Researcher: An arginine sits between two aspartates on a helix of our target, a glutaredoxin from Burkholderiaceae, and a nanobody faces it.

The target sequence is MFTLYGRGWCHLCDDMRDALAPVAAEFGVAVDYIDIDTDAALVARYDEDVPVLLLDGAEVCRHRFDDARVRDALAARR

The starting nanobody is QVQLVESGGGLVQVGGSLRLSCVVSGSISSGYAIGWYRQAPGKRREMVADIYSGGYTMYAGSVKGRFTISRDNAKKTSYLQMNNVKPEDTGVYYCRLGSRDTYWGQGTQVTVSS

The two are predicted to dock like this:
């Protein structure tokens, strides 16, 4: 499962969701989108760093979608 | 010019259901995403759900299992089915269209009462 940390009023976060969706659909993997501003601990951890993309708890990329790294991580999963 | 018009907001009791609609008018390219966002007074606007061309969906954790987003491409309409609503769901719900450019609707008020 992907976890994507983001926040409101964040163009990079919106871009990351839009780029991830077709790849996640292709591999049949769910995405859990988490707005860090709902949790003070997440703000402390990821402040100024969003978007951050994880697969099964391991960071794959941040700020901009990296198709090659995402696909490599998906392939290693199976 | 692209316009988004939300409808279906109103008063709903805790545990109840409500269905929101977002109609897109104007010329848009294919391959667009439609999303729903919400904002309570004094809080930031937060993502609720997105649906992409092809039907893939994403949900905020706070609404997962309770809300369902769908789209009817022929009608250029997205629906947000809100079930088992909670007081925390109160706010103005905005439709977002994401394509080459981003467009927002005017918002529709949802108020959850006990």
């Amino acid at each position: 499962m992907f976890t994507l940390y983001g926040r409101g009023w964040c163009h990079l976060c919106d871009d990351m969701r839009d780029a991830l969706a077709p790849v996640a659909a292709e591999f049949g993997v769910a995405v859990d989108y988490i707005d860090i501003d709902t949790d003070a601990a997440l703000v402390a951890r990821y402040d100024e760093d969003v978007p951050v993309l994880l697969l099964d708890g391991a960071e794959v990329c941040r700020h901009r979608f990296d198709d090659a790294r995402v696909r490599d991580a998906l392939a290693a999963r199976r | 010019q692209v316009q988004l018009v939300e409808s279906g907001g109103g008063l709903v009791q805790v545990g109840g259901s409500l269905r929101l609609s977002c109609v897109v008018s104007g010329s848009i390219s294919s391959g667009y995403a439609i999303g729903w966002y919400r904002q309570a007074p004094g809080k930031r606007r937060e993502m609720v759900a997105d649906i992409y061309s092809g039907g893939y969906t994403m949900y905020a954790g706070s609404v997962k299992g309770r809300f369902t987003i769908s789209r009817d491409n022929a009608k250029k309409t997205s629906y947000l089915q809100m079930n088992n609503v909670k007081p925390e769901d109160t706010g103005v719900y905005y439709c977002r269209l994401g394509s080459r450019d981003t467009y927002w609707g005017q918002g529709t008020q949802v108020t959850v009462s006990s």

How do they meet?

Modeller: All structures and binding changes here are a computer model's predictions, not observations. Numbering runs sequentially along each chain, with no antibody scheme. The arginine is the target's R17, flanked by D14 and D18. Further along, its helical A21, A24 and A25 form a nonpolar patch with strand residue V31. The binder covers this surface mostly with CDR2, with further contacts from its framework and CDR3.

Researcher: The first step makes the binder swaps Y56->F, Y59->R and R96->W. What happens?

Modeller: In CDR2, Y56 lies across the nonpolar patch and hydrogen bonds to the backbone of target V29, while Y59 grazes target Y33. R96, in CDR3, forms a salt bridge with target D18, close to R17. The variant comes out behind in the prediction, with no reliable placement on the target. Losing the hydroxyl or the salt bridge could be responsible.

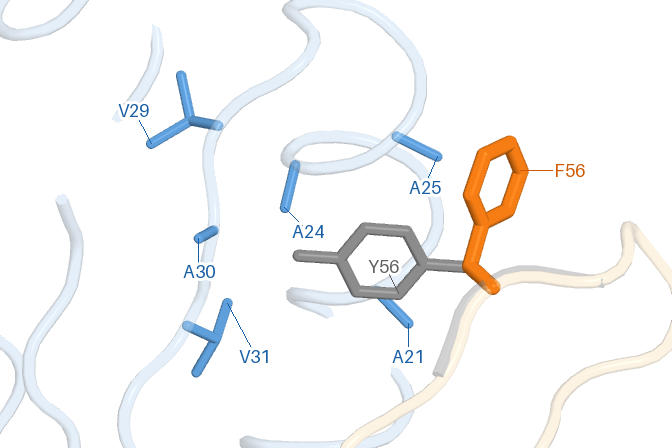
Y56->F is overlaid near target A21, A24, A25, V29 and V31, with the old side chain gray, the new one orange and target residues blue. Each close-up shows one of several predicted models, with close polar atoms joined by dashes; some don't hold up in repeat predictions, and the text doesn't count them.

Researcher: What about Y56->L alone, at that same patch?

Modeller: It is expected to be a weaker binder than the start, and its position is uncertain. Leucine is hydrophobic, but probably cannot replace the broad ring and the hydroxyl that reaches target V29.

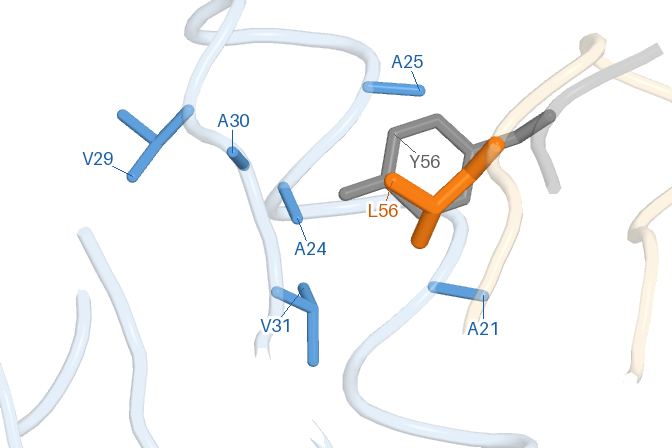
Y56->L is shown beside target A21, A24, A25, V29 and V31.

Researcher: And Y56->Q together with A33->V?

Modeller: Besides the tyrosine on the patch, this changes a CDR1 alanine that just brushes target D18. The modelled interaction gets weaker, and no clear arrangement emerges. Glutamine can hydrogen bond but may be too polar for a bed of alanines, though the valine could also contribute.

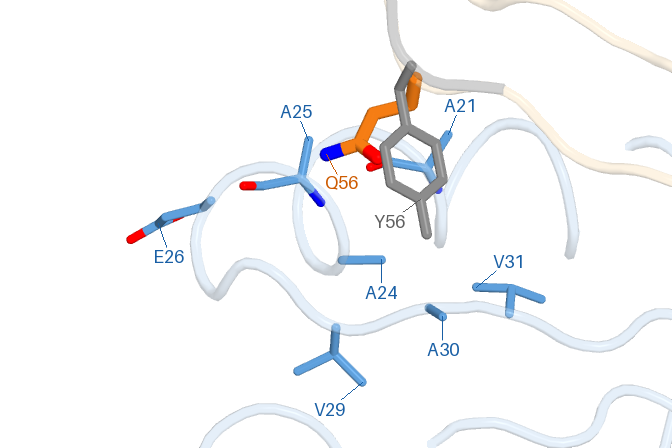
Y56->Q is overlaid near target A21, A24, A25, V29 and V31.

Researcher: How do A33->N, D50->E and Y52->S fare?

Modeller: A33 sits at the edge of target D18. In CDR2, D50 pairs with target R17, and Y52 hydrogen bonds to target D18 while resting against it and A21. This variant is less likely to bind, by the model, which cannot place it firmly. Serine may be too short to do the tyrosine's job, but the swaps cannot be judged separately.

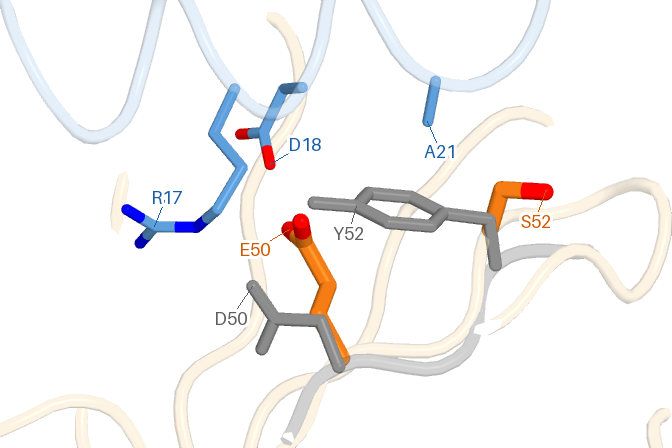
Y52->S and D50->E appear with target R17, D18 and A21.

Researcher: Suppose D50->E comes with Y56->W instead.

Modeller: That alters both the partner of target R17 and the ring over the patch. The pair is predicted to be harmful, and leaves no dependable contacts to inspect. Tryptophan is bulkier and lacks the hydroxyl, while glutamate holds its charge further out. Either might disturb the fit.

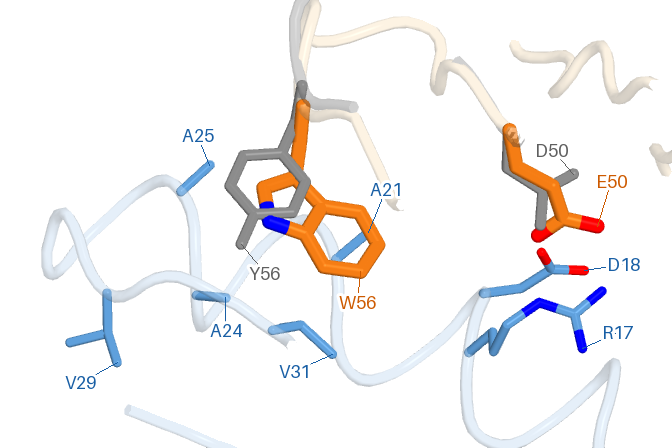
Y56->W and D50->E are overlaid near target R17, A21, A24, A25 and V31.

Researcher: What of D50->G, Y56->H and Y59->F?

Modeller: The old residues meet the target at R17, at the patch and, faintly, at Y33. The combination comes out behind in the prediction, without a settled binding mode. Removing the acid and shrinking the ring are both plausible costs. The start remains the working design.

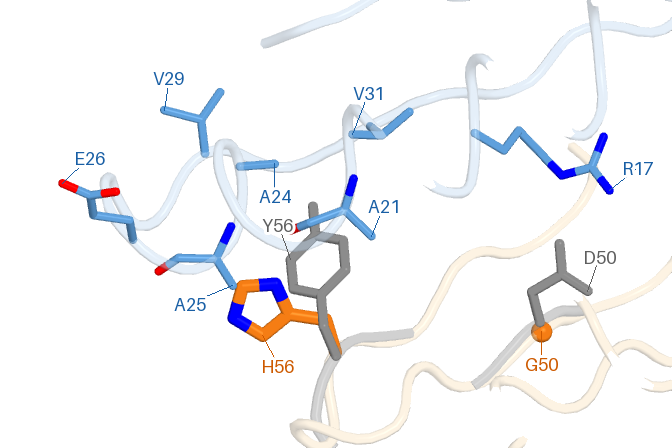
Y56->H and D50->G are overlaid near target R17, A21, A24, A25 and V31.

Researcher: The next step is M58->F with G98->K. Where do those sit?

Modeller: M58, in CDR2, touches target R17, A21 and V31, while G98, in CDR3, has no consistent partner. This variant is expected to be a much stronger binder, and becomes the working design. F58 lies against target R17, V31 and Y33, and K98 reaches target D18. The nanobody shifts, bringing its Y37 against target D14 and its E46 against target G8 and W9. Its R44 moves away from the like charge of target R7, though R45 loses target W9 and Y56 loses target A21. A lysine near acids and a ring on a largely nonpolar surface both make sense, but this step cannot divide the credit.

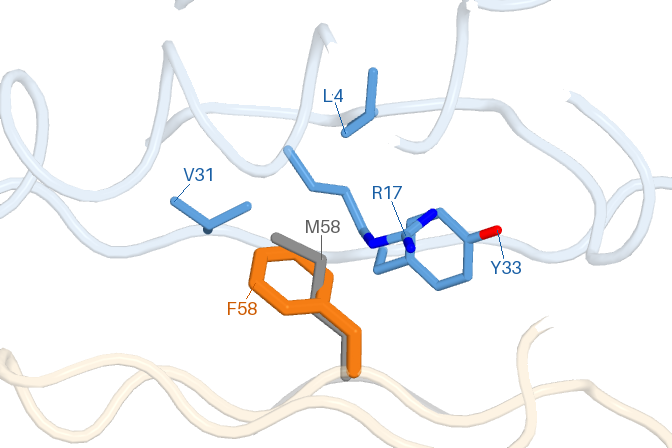
M58->F is overlaid near target L4, R17, V31 and Y33.

Researcher: From there, what does D50->N do?

Modeller: D50 still forms its salt bridge with target R17. With the swap, the modelled interaction gets far weaker, and the binder has no convincing placement. Asparagine is nearly the same size but neutral, which suggests that the charge is what matters.

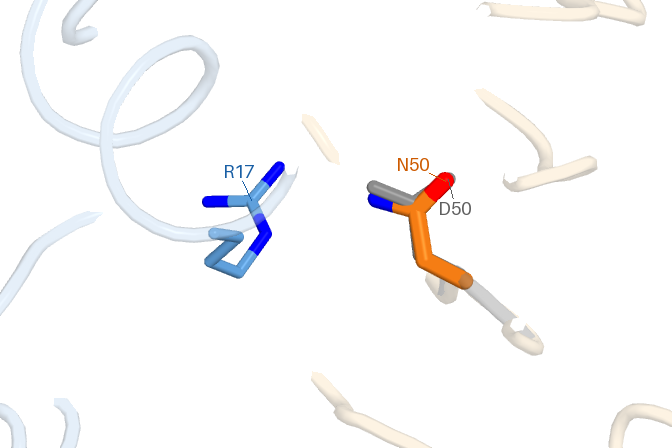
D50->N is overlaid beside target R17.

Researcher: And Y52->R?

Modeller: Y52 now leans on target R17, D18 and A21, and hydrogen bonds to both the side chain and backbone of D18. The swap is predicted to be very harmful, and the geometry is unresolved. Arginine might seem a natural partner for an aspartate, but it gives up the ring and probably brings positive charge close to target R17.

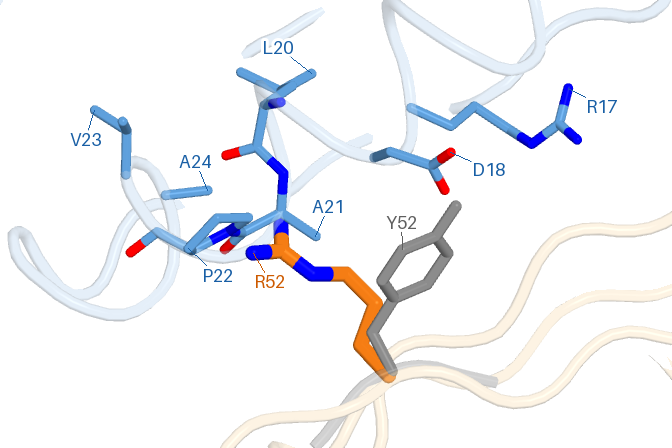
Y52->R is overlaid near target R17, D18 and A21.

Researcher: What if the arginine goes elsewhere, as A33->R with Y52->A?

Modeller: Binder A33 has no lasting contact at this stage, whereas Y52 holds the target helix around D18. The variant is far less likely to bind, by the model, and no trustworthy complex results. Stripping away the tyrosine's ring and hydroxyl is a likely cause, although the large arginine could also crowd the interface.

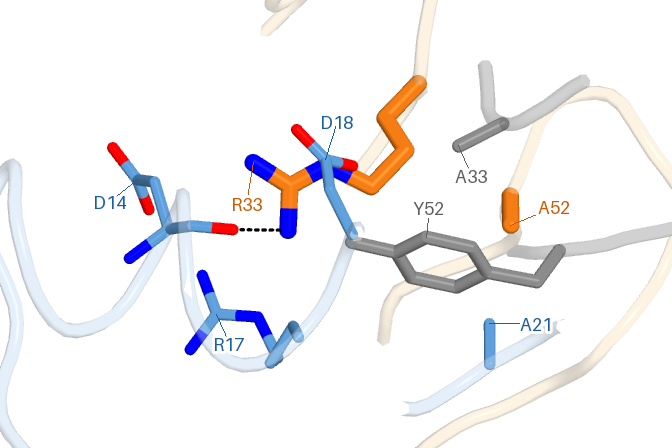
A33->R and Y52->A are shown with target D14, R17, D18 and A21.

Researcher: How about D50->E, F58->I and T102->S?

Modeller: D50 pairs with target R17, F58 touches target R17, V31 and Y33, and T102 in CDR3 makes no regular contact. The set comes out ahead in the prediction, so all three swaps enter the working design. E50 keeps the salt bridge and also lies along R17, despite nearing target D14 and D18. I58 retains target R17 and V31. The binder shifts again: its Y56 regains target A21 and adds a hydrogen bond to the V31 backbone, while its Y37 lets go of target D14 and R17. Better seating on the patch may explain the gain. D50->E also appeared in two losing combinations, so those did not rule it out.

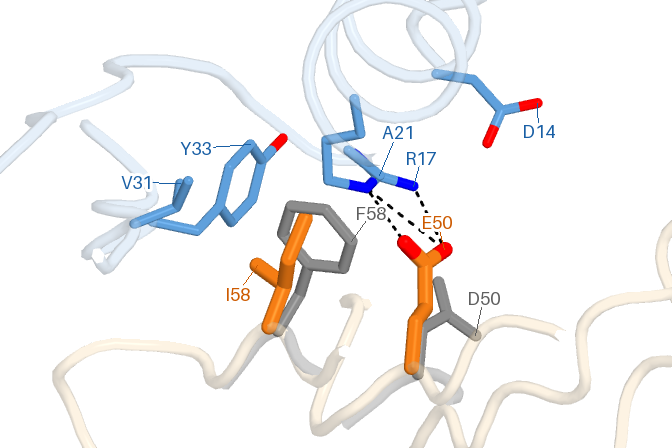
F58->I and D50->E are overlaid near target D14, R17, A21, V31 and Y33.

Researcher: What does Y56->L do in this setting?

Modeller: Y56 now spans the whole patch and bonds to the backbones of target V29 and V31. The leucine version is expected to be a much weaker binder. L56 touches only target A21 and A24, and the backbone bonds are gone. A new contact between binder W104 and target W9 does not compensate. The site apparently rewards tyrosine's reach and polar tip as well as its hydrophobic surface.

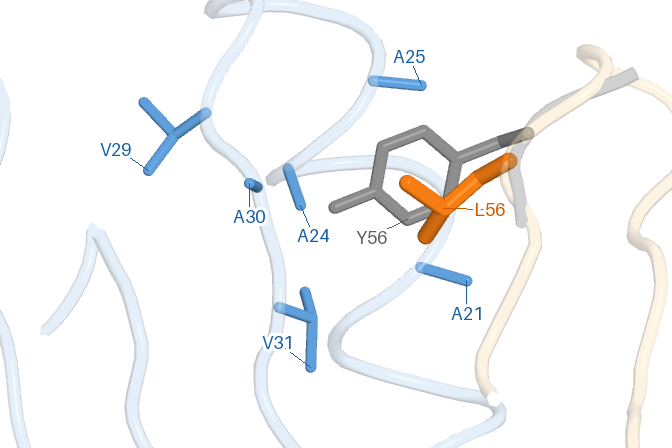
Y56->L appears with target A21, A24, A25, V29 and V31.

Researcher: Then take Y52->A with I58->M.

Modeller: Y52 bonds to target D18 and touches A21, and I58 rests on target R17 and V31. This variant falls far behind in the prediction, with no well-defined docking. That fits the other steps that removed Y52, though methionine may share the blame.

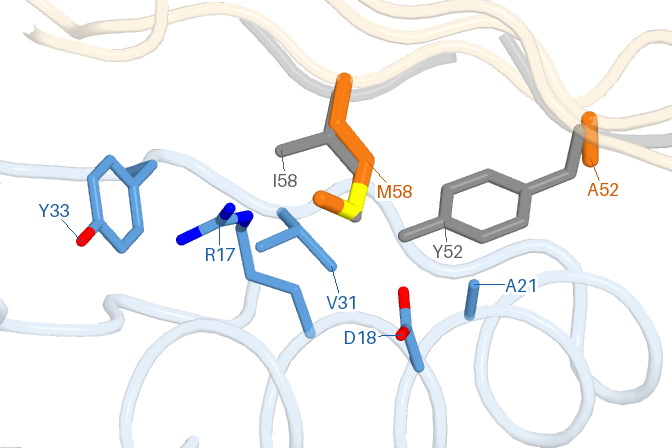
I58->M and Y52->A are overlaid near target R17, D18, A21, V31 and Y33.

Researcher: And I58->M with K98->S?

Modeller: I58 has those same contacts, and K98 forms a salt bridge with target D18, near R17. The modelled interaction gets much weaker, and the new contacts cannot be read with confidence. Serine cannot supply the charge, and flexible methionine may fit less snugly than branched isoleucine.

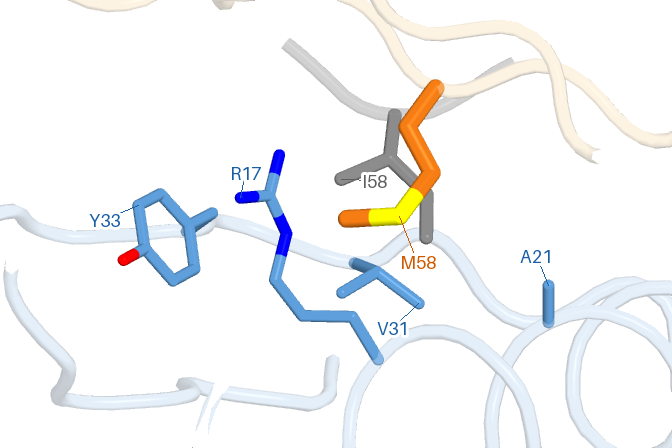
I58->M is shown beside target R17, A21, V31 and Y33.

Researcher: What happens with Y32->F, in CDR1?

Modeller: Binder Y32 has no stable contact with the target. The swap is predicted to be helpful, and joins the working design. F32 settles against target D18, and binder R44 picks up target G8. Dropping the hydroxyl may let the ring sit closer, though a phenyl ring beside an aspartate is not an obvious explanation for the gain.

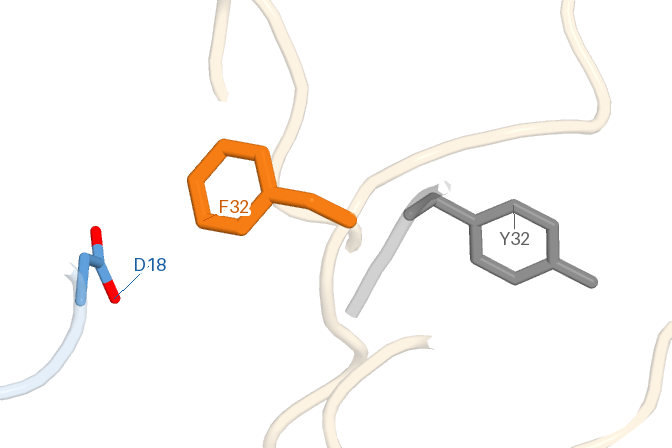
Y32->F appears next to target D18.

Researcher: What about K98->G, restoring the original residue?

Modeller: K98 now bridges to both D14 and D18 on the target, close to R17. The reverted design is much less likely to bind, by the model. Glycine makes no persistent contact, binder F32 loses target D18, and binder R44 loses target G8, although binder Y37 recovers its hydrogen bond to target R17. This step isolates the lysine, whose value probably lies in reaching the two acids.

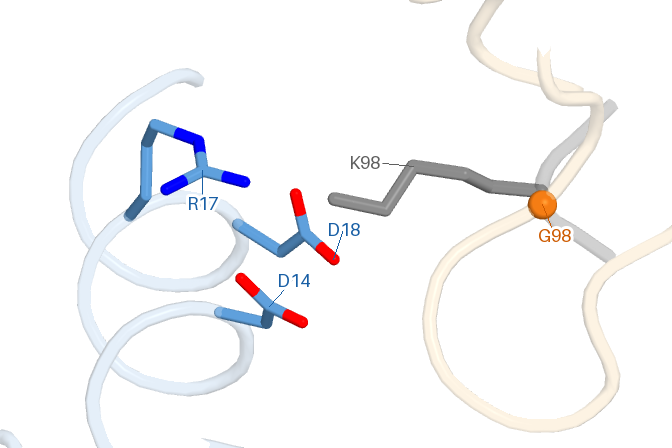
K98->G is shown with target D14, R17 and D18.

Researcher: How does F32->N with K98->S compare?

Modeller: Both old residues touch target D18, and the lysine also pairs with target D14. Together the swaps are predicted to be very harmful, leaving the binder's orientation in doubt. Given the glycine result, losing the lysine could be enough, so the asparagine's own effect is unknown.

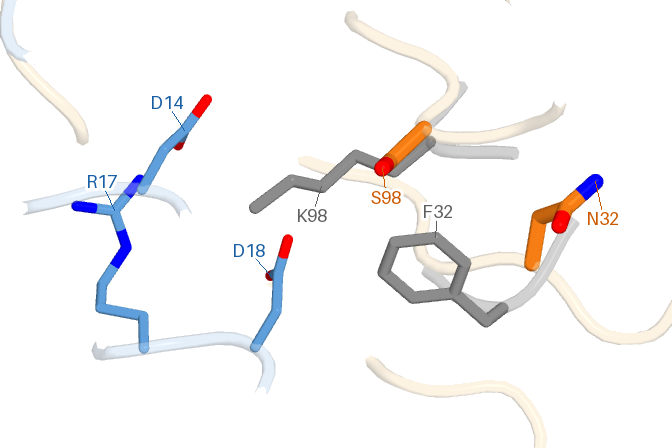
K98->S and F32->N are overlaid near target D14, R17 and D18.

Researcher: And E50->Q?

Modeller: E50 lies along target R17 and forms a salt bridge with it, but is also near the like charges of target D14 and D18. The glutamine variant comes out far behind in the prediction, and cannot be positioned reliably. As with D50->N, an amide fails to replace the acid. The attraction to the arginine seems to outweigh any repulsion from its neighbours.

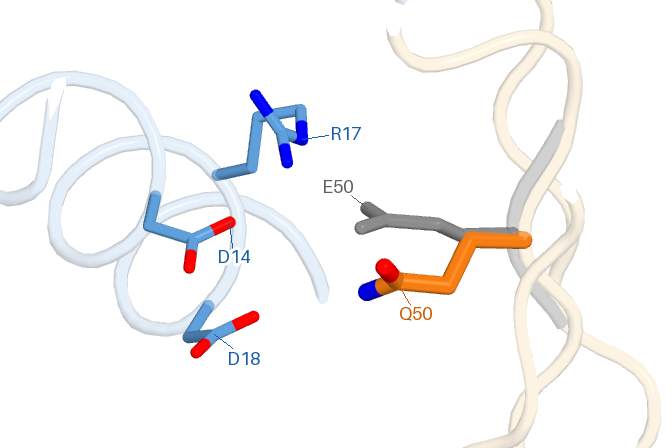
E50->Q is overlaid near target D14, R17 and D18.

Researcher: Which design is best overall?

Modeller: The one carrying Y32->F, D50->E, M58->I, G98->K and T102->S, which is expected to be a much stronger binder than the start.

Its sequence is QVQLVESGGGLVQVGGSLRLSCVVSGSISSGFAIGWYRQAPGKRREMVAEIYSGGYTIYAGSVKGRFTISRDNAKKTSYLQMNNVKPEDTGVYYCRLKSRDSYWGQGTQVTVSS

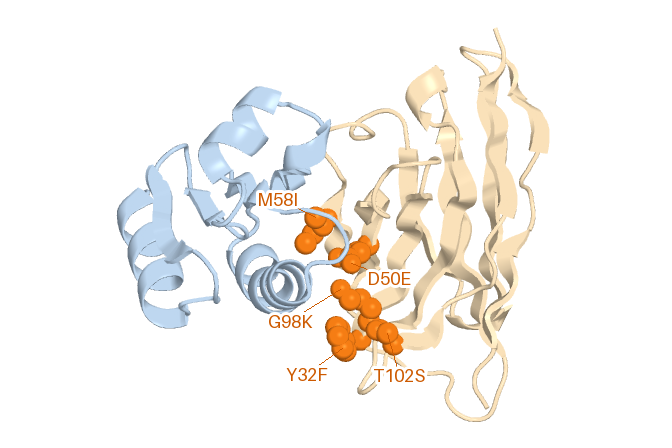
The whole final complex is shown with the target pale blue, the binder pale orange and the side chains that differ from the start as orange spheres.

Researcher: So what does this target want from a binder?

Modeller: The predictions favor matching the charges on its helix: an acid at binder position 50 for target R17, and lysine at 98 for target D14 and D18. Binder R96 also pairs with target D14, though it is never changed alone.

They also favor tyrosine at binder positions 52 and 56, where a ring provides packing and a hydroxyl provides hydrogen bonding. Y52 meets target D18 and A21, while Y56 covers the alanine patch and reaches the target backbone at V29 and V31. Phenylalanine is preferred to tyrosine at binder position 32. Hydrophobic isoleucine at 58 fits against target R17 and V31, but its own contribution is never isolated, and nothing shows that binder S102 matters.

What the predictions advise against is neutralizing position 50, removing the lysine at 98, or replacing Y52 or Y56, even with a residue that seems to suit the nearest target side chain.